Mutations in a minibinder against a bacterial ABC-type quaternary amine transporter

The target is a bacterial ABC-type quaternary amine transporter, possibly a single domain of it: MTPVALSLTDLSKSYGAFQAVDGVSLEVGEGEFHSLLGPSGCGKTTTLRCVAGLELPDSGSIDLAGTTVFGAGTAVPTERRDIGMVFQSYAIWPHLSVFENAAFPLRVSRERHSRAEIRRRVEEALAVVRLDGLESRRATQLSGGQQQRLALARALIRRPRLLLLDEPLSNLDARLRAQMRTELRQLQRRLGVTTLFVTHDQAEALSLSTHVSVMDGGKIVQRGAPRDIYERPASRFVADFVGVANFVDAEVSEPGTLSTPAGSISAPCDLPRGQRVTACFRPENVRVRDREPGLKGTVERVDFLGETLDCLIRLEGCGQTVTVRSHPAEGPQEGDVVFVEPVPERCAVLT

The starting minibinder is: MSLREIVEEAIEKLHKKGKLSELEMFYLYSETQRAKNDEEIKREVLSFMANSGRFRELYKELRKKLSEEEVFEAFMSLGFDQ

Predicted complex (target, then binder):
């Protein structure tokens, strides 16, 4: 049983008529990397800001390591919450050196720190993020990835109980983003720092996180380990937002079997015969054959993506399409008549 | 007195009074950086500052010497020039 490092209970926040956060409850265990994932306006950033004390919730409670920081007549200000934060736009003071940026939290601390202690702690923090040797460099002379590393060192220099990351990779190009994801994961695992990470990018959430909470409309709509979110989406919204999914209108013909105008497929289902459902399955979890069983269709387009082919298949009798991901050496060709069979255990049935 | 100096003076004044924390300073700087090249985001940031509880005090302090347009420009000058 992992001790709880952060607990939100029925947290709500509105801005006029807009309810940005609507009854959010969440627990983050010590050492966990927990992501809030969702589209713009889903409440993820507002939730993070409430945890930081940068926004005051309308109701609910926030506990950090068993201590109430908001709720029951308590509202602990940001500076007393023992947190570090990395902002989307780096928030690096360009007129200050690398050393001066990293040292800033210690210099303005209510607790007094000697010049020697500050130097030692800055040197340690910069080494942790691989910026050692750059202390006198101007912050503006750093690459985007180095500036993110500096922001991280600054956030960690107080040795915070909780690290908050507000879309920290969103301003980086694709190659640097992938590199920084790997480095961030390794750093967090090594330090064991409890982390709450906000992103709209599902690849970041799936690859970095021990746990993911998917948000929509100010609410958490599904939470779990990354693999559970991806493989067992609870709704069409989650399936469509996290990864790529096919959605095929169907009707339950008998337990475990769904029928469409293009044919029948197997899927785990204990719904009554005749019920209309949506079959949901990922492109990589589909078999394509030149004969039954499966959903009959015609290959409309084949996209070569290097390691894979993405094949768009138009199902007969209904006009719906599915995407299938095939190995480049083994995929069908445009114009082929094929039968599409999702792997039954990887096909979700949504209502 | 430069726009940067006006902003820095206001921030320091409120920080010393415990009305603006270091994370709030970084947050404001982050939001103004994000808004630098987007007029819609710029207007959202200015509106948020004017109406947010803790940031409203900073906005009011700046408006003593600056127009609304100048408040944003003053923030954009904060720490920007080398």
């Amino acid at each position: 049983m992992t001790p709880v490092a952060l607990s939100l209970t029925d947290l709500s926040k509105s801005y006029g008529a807009f309810q940005a956060v609507d009854g959010v409850s969440l627990e983050v265990g010590e050492g966990e990397f927990h992501s809030l994932l969702g589209p713009s306006g889903c409440g993820k950033t507002t939730t993070l800001r409430c945890v930081a004390g940068l926004e005051l919730p309308d109701s609910g409670s926030i506990d950090l390591a068993g201590t109430t920081v908001f709720g029951a007549g308590t509202a602990v200000p940001t500076e007393r919450r023992d947190i570090g934060m990395v902002f989307q736009s780096y928030a690096i003071w360009p007129h200050l050196s690398v050393f001066e940026n990293a040292a800033f939290p210690l210099r303005v601390s209510r607790e007094r720190h000697s010049r020697a202690e500050i130097r030692r702690r800055v040197e340690e923090a910069l080494a942790v993020v691989r910026l050692d040797g750059l202390e006198s460099r101007r912050a503006t002379q750093l690459s985007g990835g180095q500036q993110q590393r500096l922001a991280l060192a600054r956030a960690l220099i107080r040795r915070p109980r909780l690290l908050l990351l507000d879309e920290p990779l969103s301003n980086l190009d694709a190659r640097l983003r992938a590199q920084m994801r790997t480095e961030l994961r390794q750093l967090q695992r090594r330090l064991g720092v409890t982390t709450l990470f906000v992103t709209h990018d599902q690849a970041e959430a799936l690859s970095l996180s021990t746990h993911v909470s998917v948000m929509d409309g100010g609410k958490i709509v599904q939470r779990g380990a990354p693999r559970d979110i991806y493989e067992r989406p609870a709704s069409r919204f989650v399936a469509d937002f996290v990864g790529v999914a096919n959605f095929v209108d169907a009707e339950v013909s008998e337990p475990g079997t769904l029928s469409t105008p293009a044919g029948s497929i197997s899927a785990p289902c204990d719904l009554p015969r005749g019920q209309r459902v949506t079959a949901c399955f990922r492109p990589e979890n589909v078999r394509v054959r030149d004969r039954e069983p499966g959903l009959k269709g015609t290959v409309e387009r084949v996209d070569f993506l290097g390691e894979t082919l993405d094949c768009l298949i138009r199902l007969e009798g209904c006009g719906q399409t599915v995407t299938v991901r095939s190995h480049p050496a083994e995929g069908p060709q445009e114009g082929d008549v094929v039968f599409v069979e999702p792997v039954p255990e990887r096909c979700a049935v949504l209502t | 007195m430069s726009l940067r100096e006006i902003v820095e003076e206001a921030i320091e004044k409120l920080h010393k009074k415990g009305k603006l924390s270091e994370l709030e300073m970084f947050y404001l700087y982050s939001e103004t950086q994000r808004a630098k090249n987007d007029e819609e985001i710029k207007r959202e940031v200015l509106s948020f500052m004017a109406n947010s509880g803790r940031f409203r005090e900073l906005y009011k302090e700046l408006r003593k010497k600056l127009s609304e347009e100048e408040v944003f420009e003053a923030f954009m000058s904060l720490g920007f020039d080398q």

All structures and binding effects described here are computed, not measured.

Swapping in glutamate in place of Phe26 and threonine in place of Arg34, both in the binder's second helix, is predicted to give a stronger binder. The starting design has no reliable placement on the target, but this one does. Glu26 lies against the target's Phe87, Ala91 and Trp93 and forms a salt bridge with Arg154, while Thr34 rests on target Ser89. Glutamate plausibly suits a pocket that offers both nonpolar surface and a positive charge. This design becomes the template.

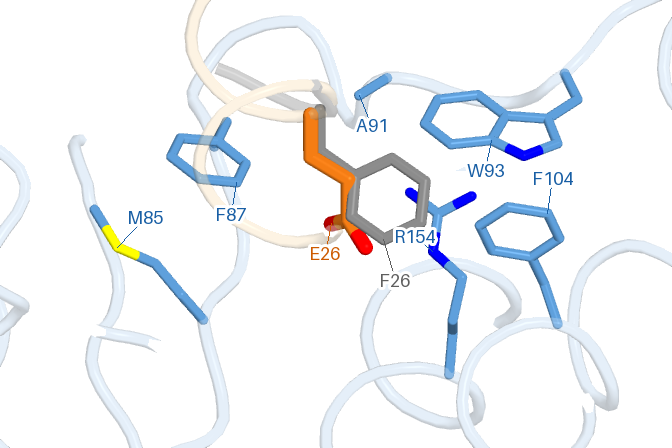
Glutamate in place of Phe26, with the old side chain gray, the new one orange, and target residues including Phe87, Trp93 and Arg154 blue. Throughout, dashed lines are the polar contacts of just the one model drawn; the text goes by what most predictions agree on, which may be fewer bonds.

If asparagine goes in place of Glu12 and arginine in place of Tyr27, the binder is expected to bind far worse. In the template, Glu12 only grazes target His95, whereas Tyr27 hydrogen-bonds to target Arg49 and lies against Leu54 and Phe87. The variant cannot be placed with confidence. Losing the ring and bringing a positive charge near Arg49 is the likelier cause, though the mutations are not separated.

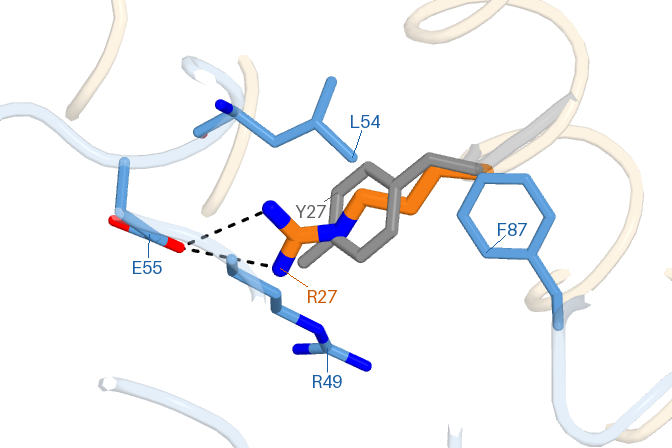
Arginine in place of Tyr27, with target Arg49, Leu54, Glu55 and Phe87.

With arginine back in place of Thr34, the modelled binder grips the target about the same. The contact with target Ser89 gives way to an unfavorable approach to target Arg49. Elsewhere, binder Arg54 gains a salt bridge to target Glu79, and Glu26 loses touch with target Trp93. Since this design differs from the start only by Glu26, that mutation appears sufficient for the first gain. The template keeps Thr34.

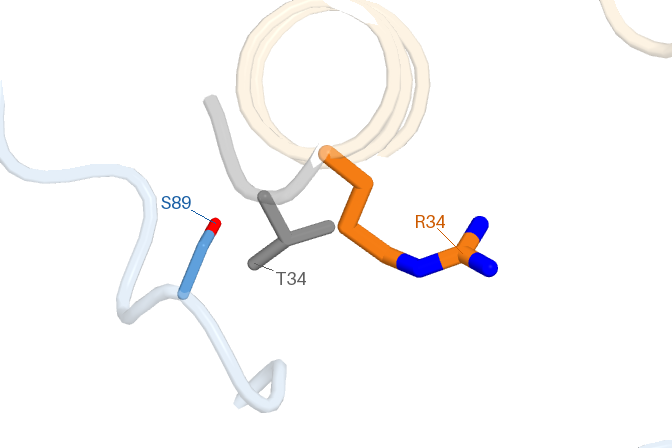
Arginine in place of Thr34, with target Ser89.

The variant with tyrosine in place of Met25 and lysine in place of Tyr29 should bind far less tightly than the template. Met25 sits against the target's Trp93 and Phe104, and Tyr29 against Ala91 and Trp93. After the mutations, no dependable binding mode remains. A rigid ring may not fit where flexible methionine does, and lysine is a poor substitute for an aromatic face, so either could be responsible.

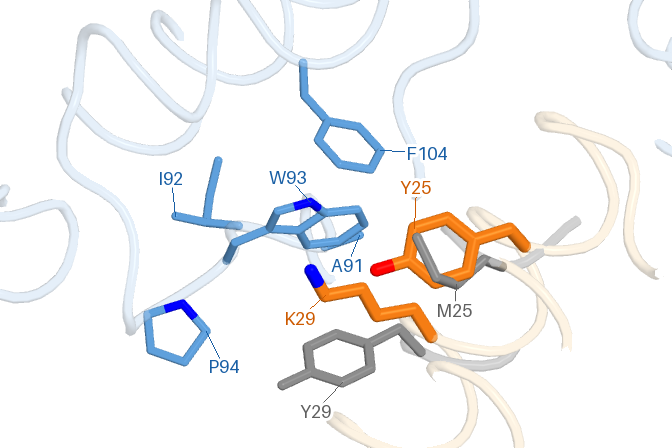
Tyrosine in place of Met25 and lysine in place of Tyr29, laid onto the template's pose, with target Ala91, Trp93 and Phe104.

The predicted effect on affinity of aspartate in place of Ser30 is strongly detrimental. Ser30 touches target Phe87 and hydrogen-bonds to Ser89, while the variant has no well-defined position on the target. Burying a carboxylate is costly unless hydrogen bonds compensate, which may not happen in this template.

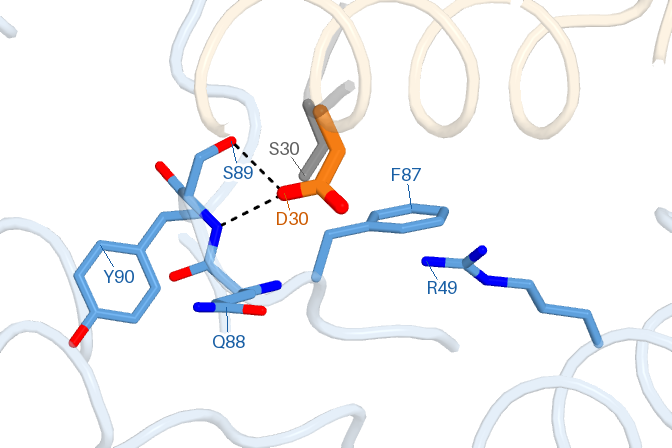
Aspartate in place of Ser30, with target Arg49, Phe87 and Ser89.

Swapping in isoleucine in place of Glu26 and arginine in place of Thr34 is predicted to leave an about equally good binder. Ile26 gives up the salt bridge but lies against target Phe87, Phe104 and Arg154, and Arg34 finds no lasting partner. The binder shifts, gaining hydrogen bonds from His15 and Gln33 to the target backbone while Met25 leaves target Trp93. Nonpolar contact and a changed fit can apparently replace the charge pair at position 26. The template is unchanged.

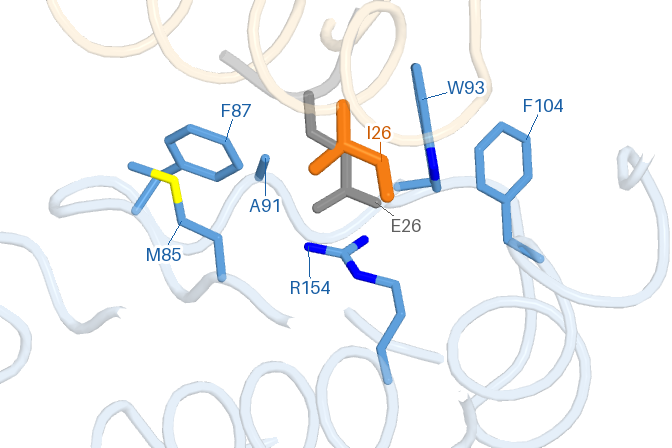
Isoleucine in place of Glu26, with target Phe87, Trp93, Phe104 and Arg154.

If aspartate goes in place of Glu26 and leucine in place of Phe48, the binder is expected to bind worse. Its placement becomes uncertain. Aspartate keeps the charge but is shorter, so it may reach target Arg154 poorly while offering less nonpolar surface than glutamate or isoleucine. Phe48, in the third helix, touches target Leu54 in the template, and its replacement could also contribute.

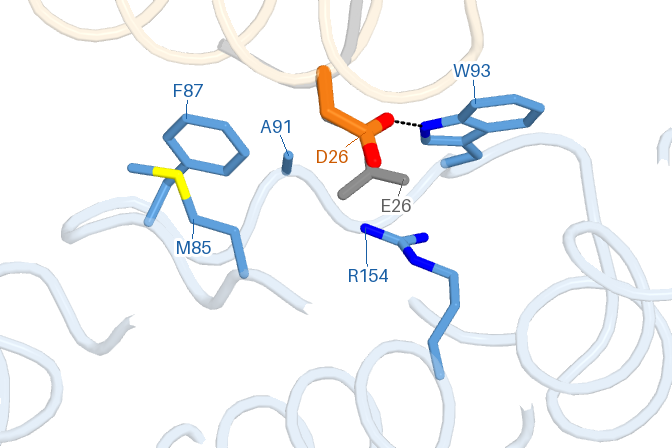
Aspartate in place of Glu26, with target Phe87, Trp93 and Arg154.

With alanine in place of Glu24 and tryptophan in place of Tyr27, the modelled binder grips the target far worse, and no trustworthy complex emerges. Glu24 only brushes target Leu54, so suspicion falls on position 27. Tryptophan is aromatic but bulkier, and lacks tyrosine's hydroxyl for bonding to target Arg49. Both replacements of Tyr27 come with a second mutation, so its importance remains an inference.

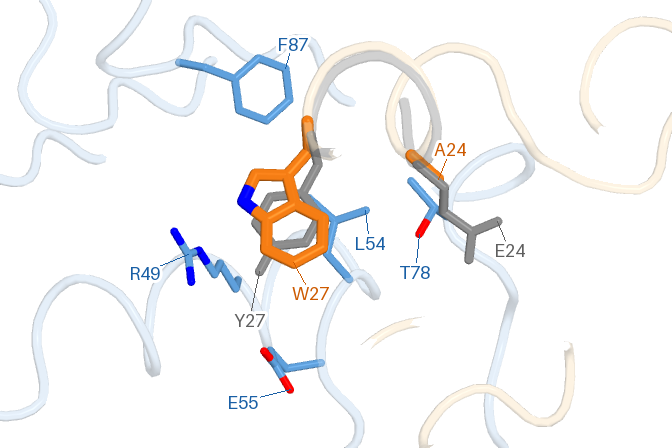
Alanine in place of Glu24 and tryptophan in place of Tyr27, with target Arg49, Leu54 and Phe87.

The variant with glutamine in place of Glu22 and tryptophan in place of Leu23 should bind far less tightly than the template. Glu22 lies along target Phe104 and Val108 and forms a salt bridge with Arg158, while Leu23 fits against target Thr78 and Ile83. The variant has no reliable placement. Glutamine removes the charge pairing and tryptophan may overfill the leucine's site, and either could explain the loss.

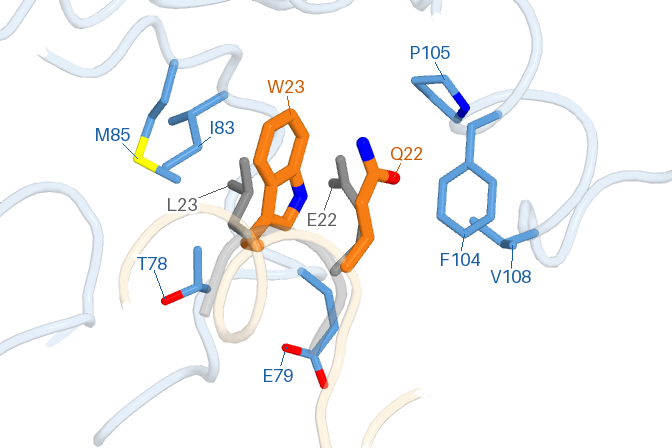
Glutamine in place of Glu22 and tryptophan in place of Leu23, with target Thr78, Ile83, Phe104 and Val108.

The predicted effect on affinity of glutamine in place of Gly53 is beneficial. This glycine, in the loop after the binder's third helix, makes no consistent contact. Glutamine reaches target Ala75, resting against it and hydrogen-bonding to its backbone. Binder Asn51 also gains contacts with target Lys13 and Tyr15, and binder Ser21 a hydrogen bond to target Thr78, although His15 leaves target Phe104 and Phe48 leaves target Leu54. The longer polar side chain seems to anchor the edge of the interface. This design becomes the template.

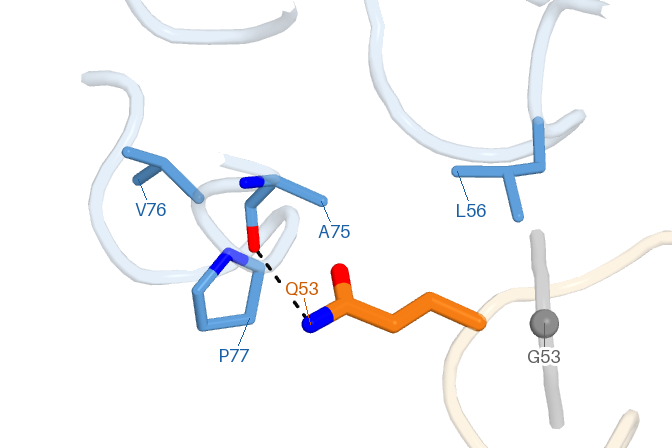
Glutamine in place of Gly53, with the old binder laid onto the new pose and target Leu56, Ala75, Val76 and Pro77.

Swapping in aspartate in place of Ser30 and lysine in place of Glu57 is predicted to give a much stronger binder. Asp30 keeps serine's contacts with target Phe87 and Ser89 and adds a hydrogen bond to the Ser89 backbone. Neither residue at position 57, in the fourth helix, holds a steady contact, but an unfavorable approach between binder Arg56 and target Lys13 disappears. Asp30 was strongly detrimental in the earlier template, so its effect seems to depend on Gln53, Lys57 or both, in a way the contacts do not explain. Both mutations enter the template.

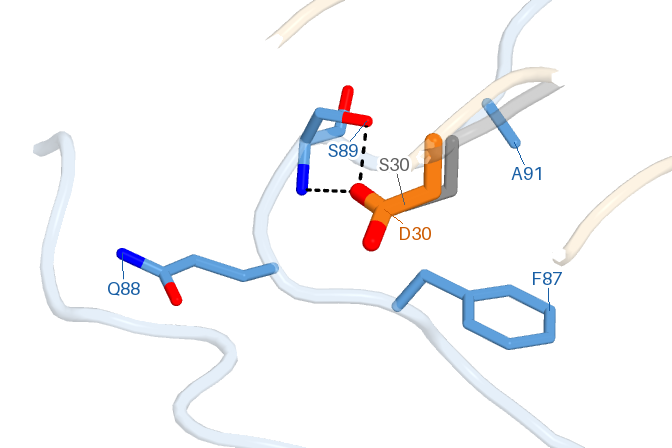
Aspartate in place of Ser30, with target Phe87, Gln88, Ser89 and Ala91.

If aspartate goes in place of Glu26 and glutamate in place of Tyr29, the binder is expected to bind far worse. The template's Glu26 pairs with target Arg154, and both it and Tyr29 lie against target Trp93. The variant cannot be positioned reliably. Shortening one side chain and making the other acidic probably strips nonpolar cover from Trp93, though neither mutation is tested alone.

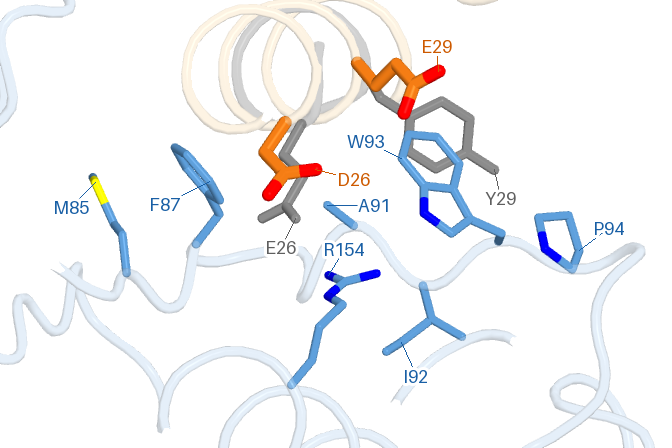
Aspartate in place of Glu26 and glutamate in place of Tyr29, laid onto the template's pose, with target Phe87, Ala91, Trp93 and Arg154.

With arginine in place of Thr34 in the current template, the modelled binder grips the target far worse and loses its defined placement. Thr34 makes only slight contact with target Ser89, so that loss hardly explains the result. Arginine was tolerated before Gln53, Asp30 and Lys57 arrived, and the present fit may leave less room for its bulk or charge.

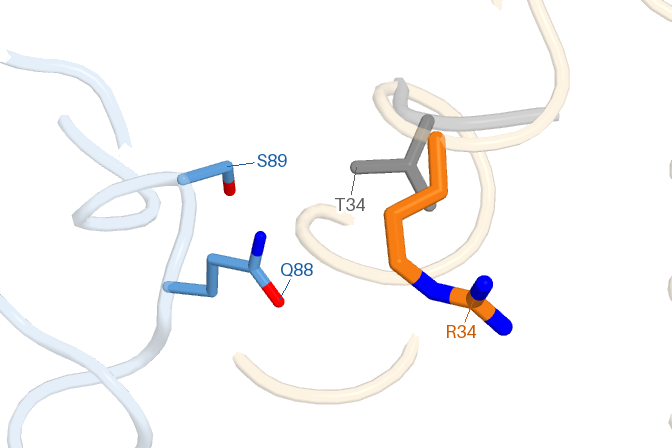
Arginine in place of Thr34, with target Gln88 and Ser89.

The variant with proline in place of Glu24 and arginine in place of Gln53 should bind far less tightly than the template, and it yields no convincing complex. Removing Glu24 might relieve repulsion from target Glu79, but proline can distort the helix that carries most of the interface. Arginine may also fail to reproduce glutamine's fit against target Ala75. The two effects cannot be separated.

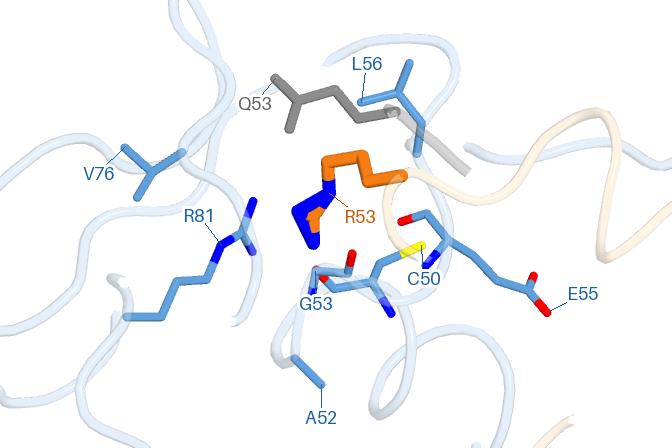
Arginine in place of Gln53, laid onto the template's pose, with target Glu55, Leu56, Val76 and Arg81.

The best design overall carries Glu26, Asp30, Thr34, Gln53 and Lys57. It has a confidently modelled interface and is predicted to bind far better than the start: MSLREIVEEAIEKLHKKGKLSELEMEYLYDETQTAKNDEEIKREVLSFMANSQRFRKLYKELRKKLSEEEVFEAFMSLGFDQ

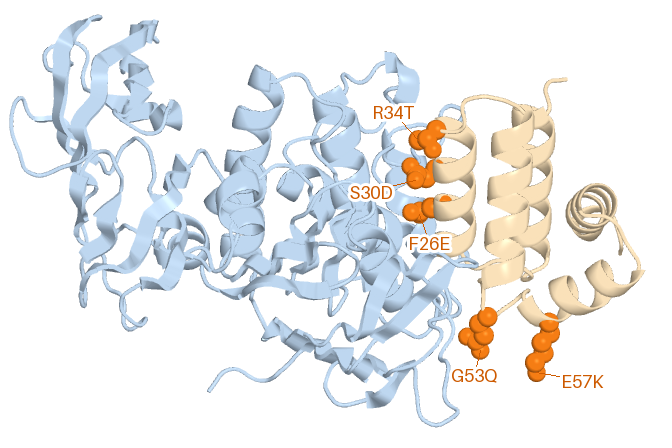
The final complex, with the target pale blue, the binder pale orange, and side chains that differ from the start as orange spheres.

The predictions favor a binder whose second helix covers the target's nonpolar patches and pairs acids with its arginines. Binder Glu22, Glu26 and Glu31 meet target Arg158, Arg154 and Arg49, respectively, although isoleucine can also serve at position 26. Leu23 suits target Ile83, Met25 and Tyr29 cover target Trp93, and Tyr27 offers a ring to target Leu54 and Phe87 and hydrogen bonds to Arg49 and Glu55. Around the edges, binder His15 lies against target Phe104 and Val108, Asn51 and Gln53 bond to target Lys13 and the Ala75 backbone, and binder Arg54 pairs with target Glu79. Aspartate at position 30 suits the target's Ser89 loop, but is favored only alongside Gln53 and Lys57, where threonine is also preferred to arginine at position 34.

The predictions disfavor designs with larger rings at binder positions 23, 25 or 27, charges in place of either interface tyrosine, aspartate at 26, a neutralized Glu22, or proline at 24 together with arginine at 53. These warnings come from paired mutations and are provisional for any single residue. Positions 30 and 34 show that a mutation needs reassessing whenever the template changes.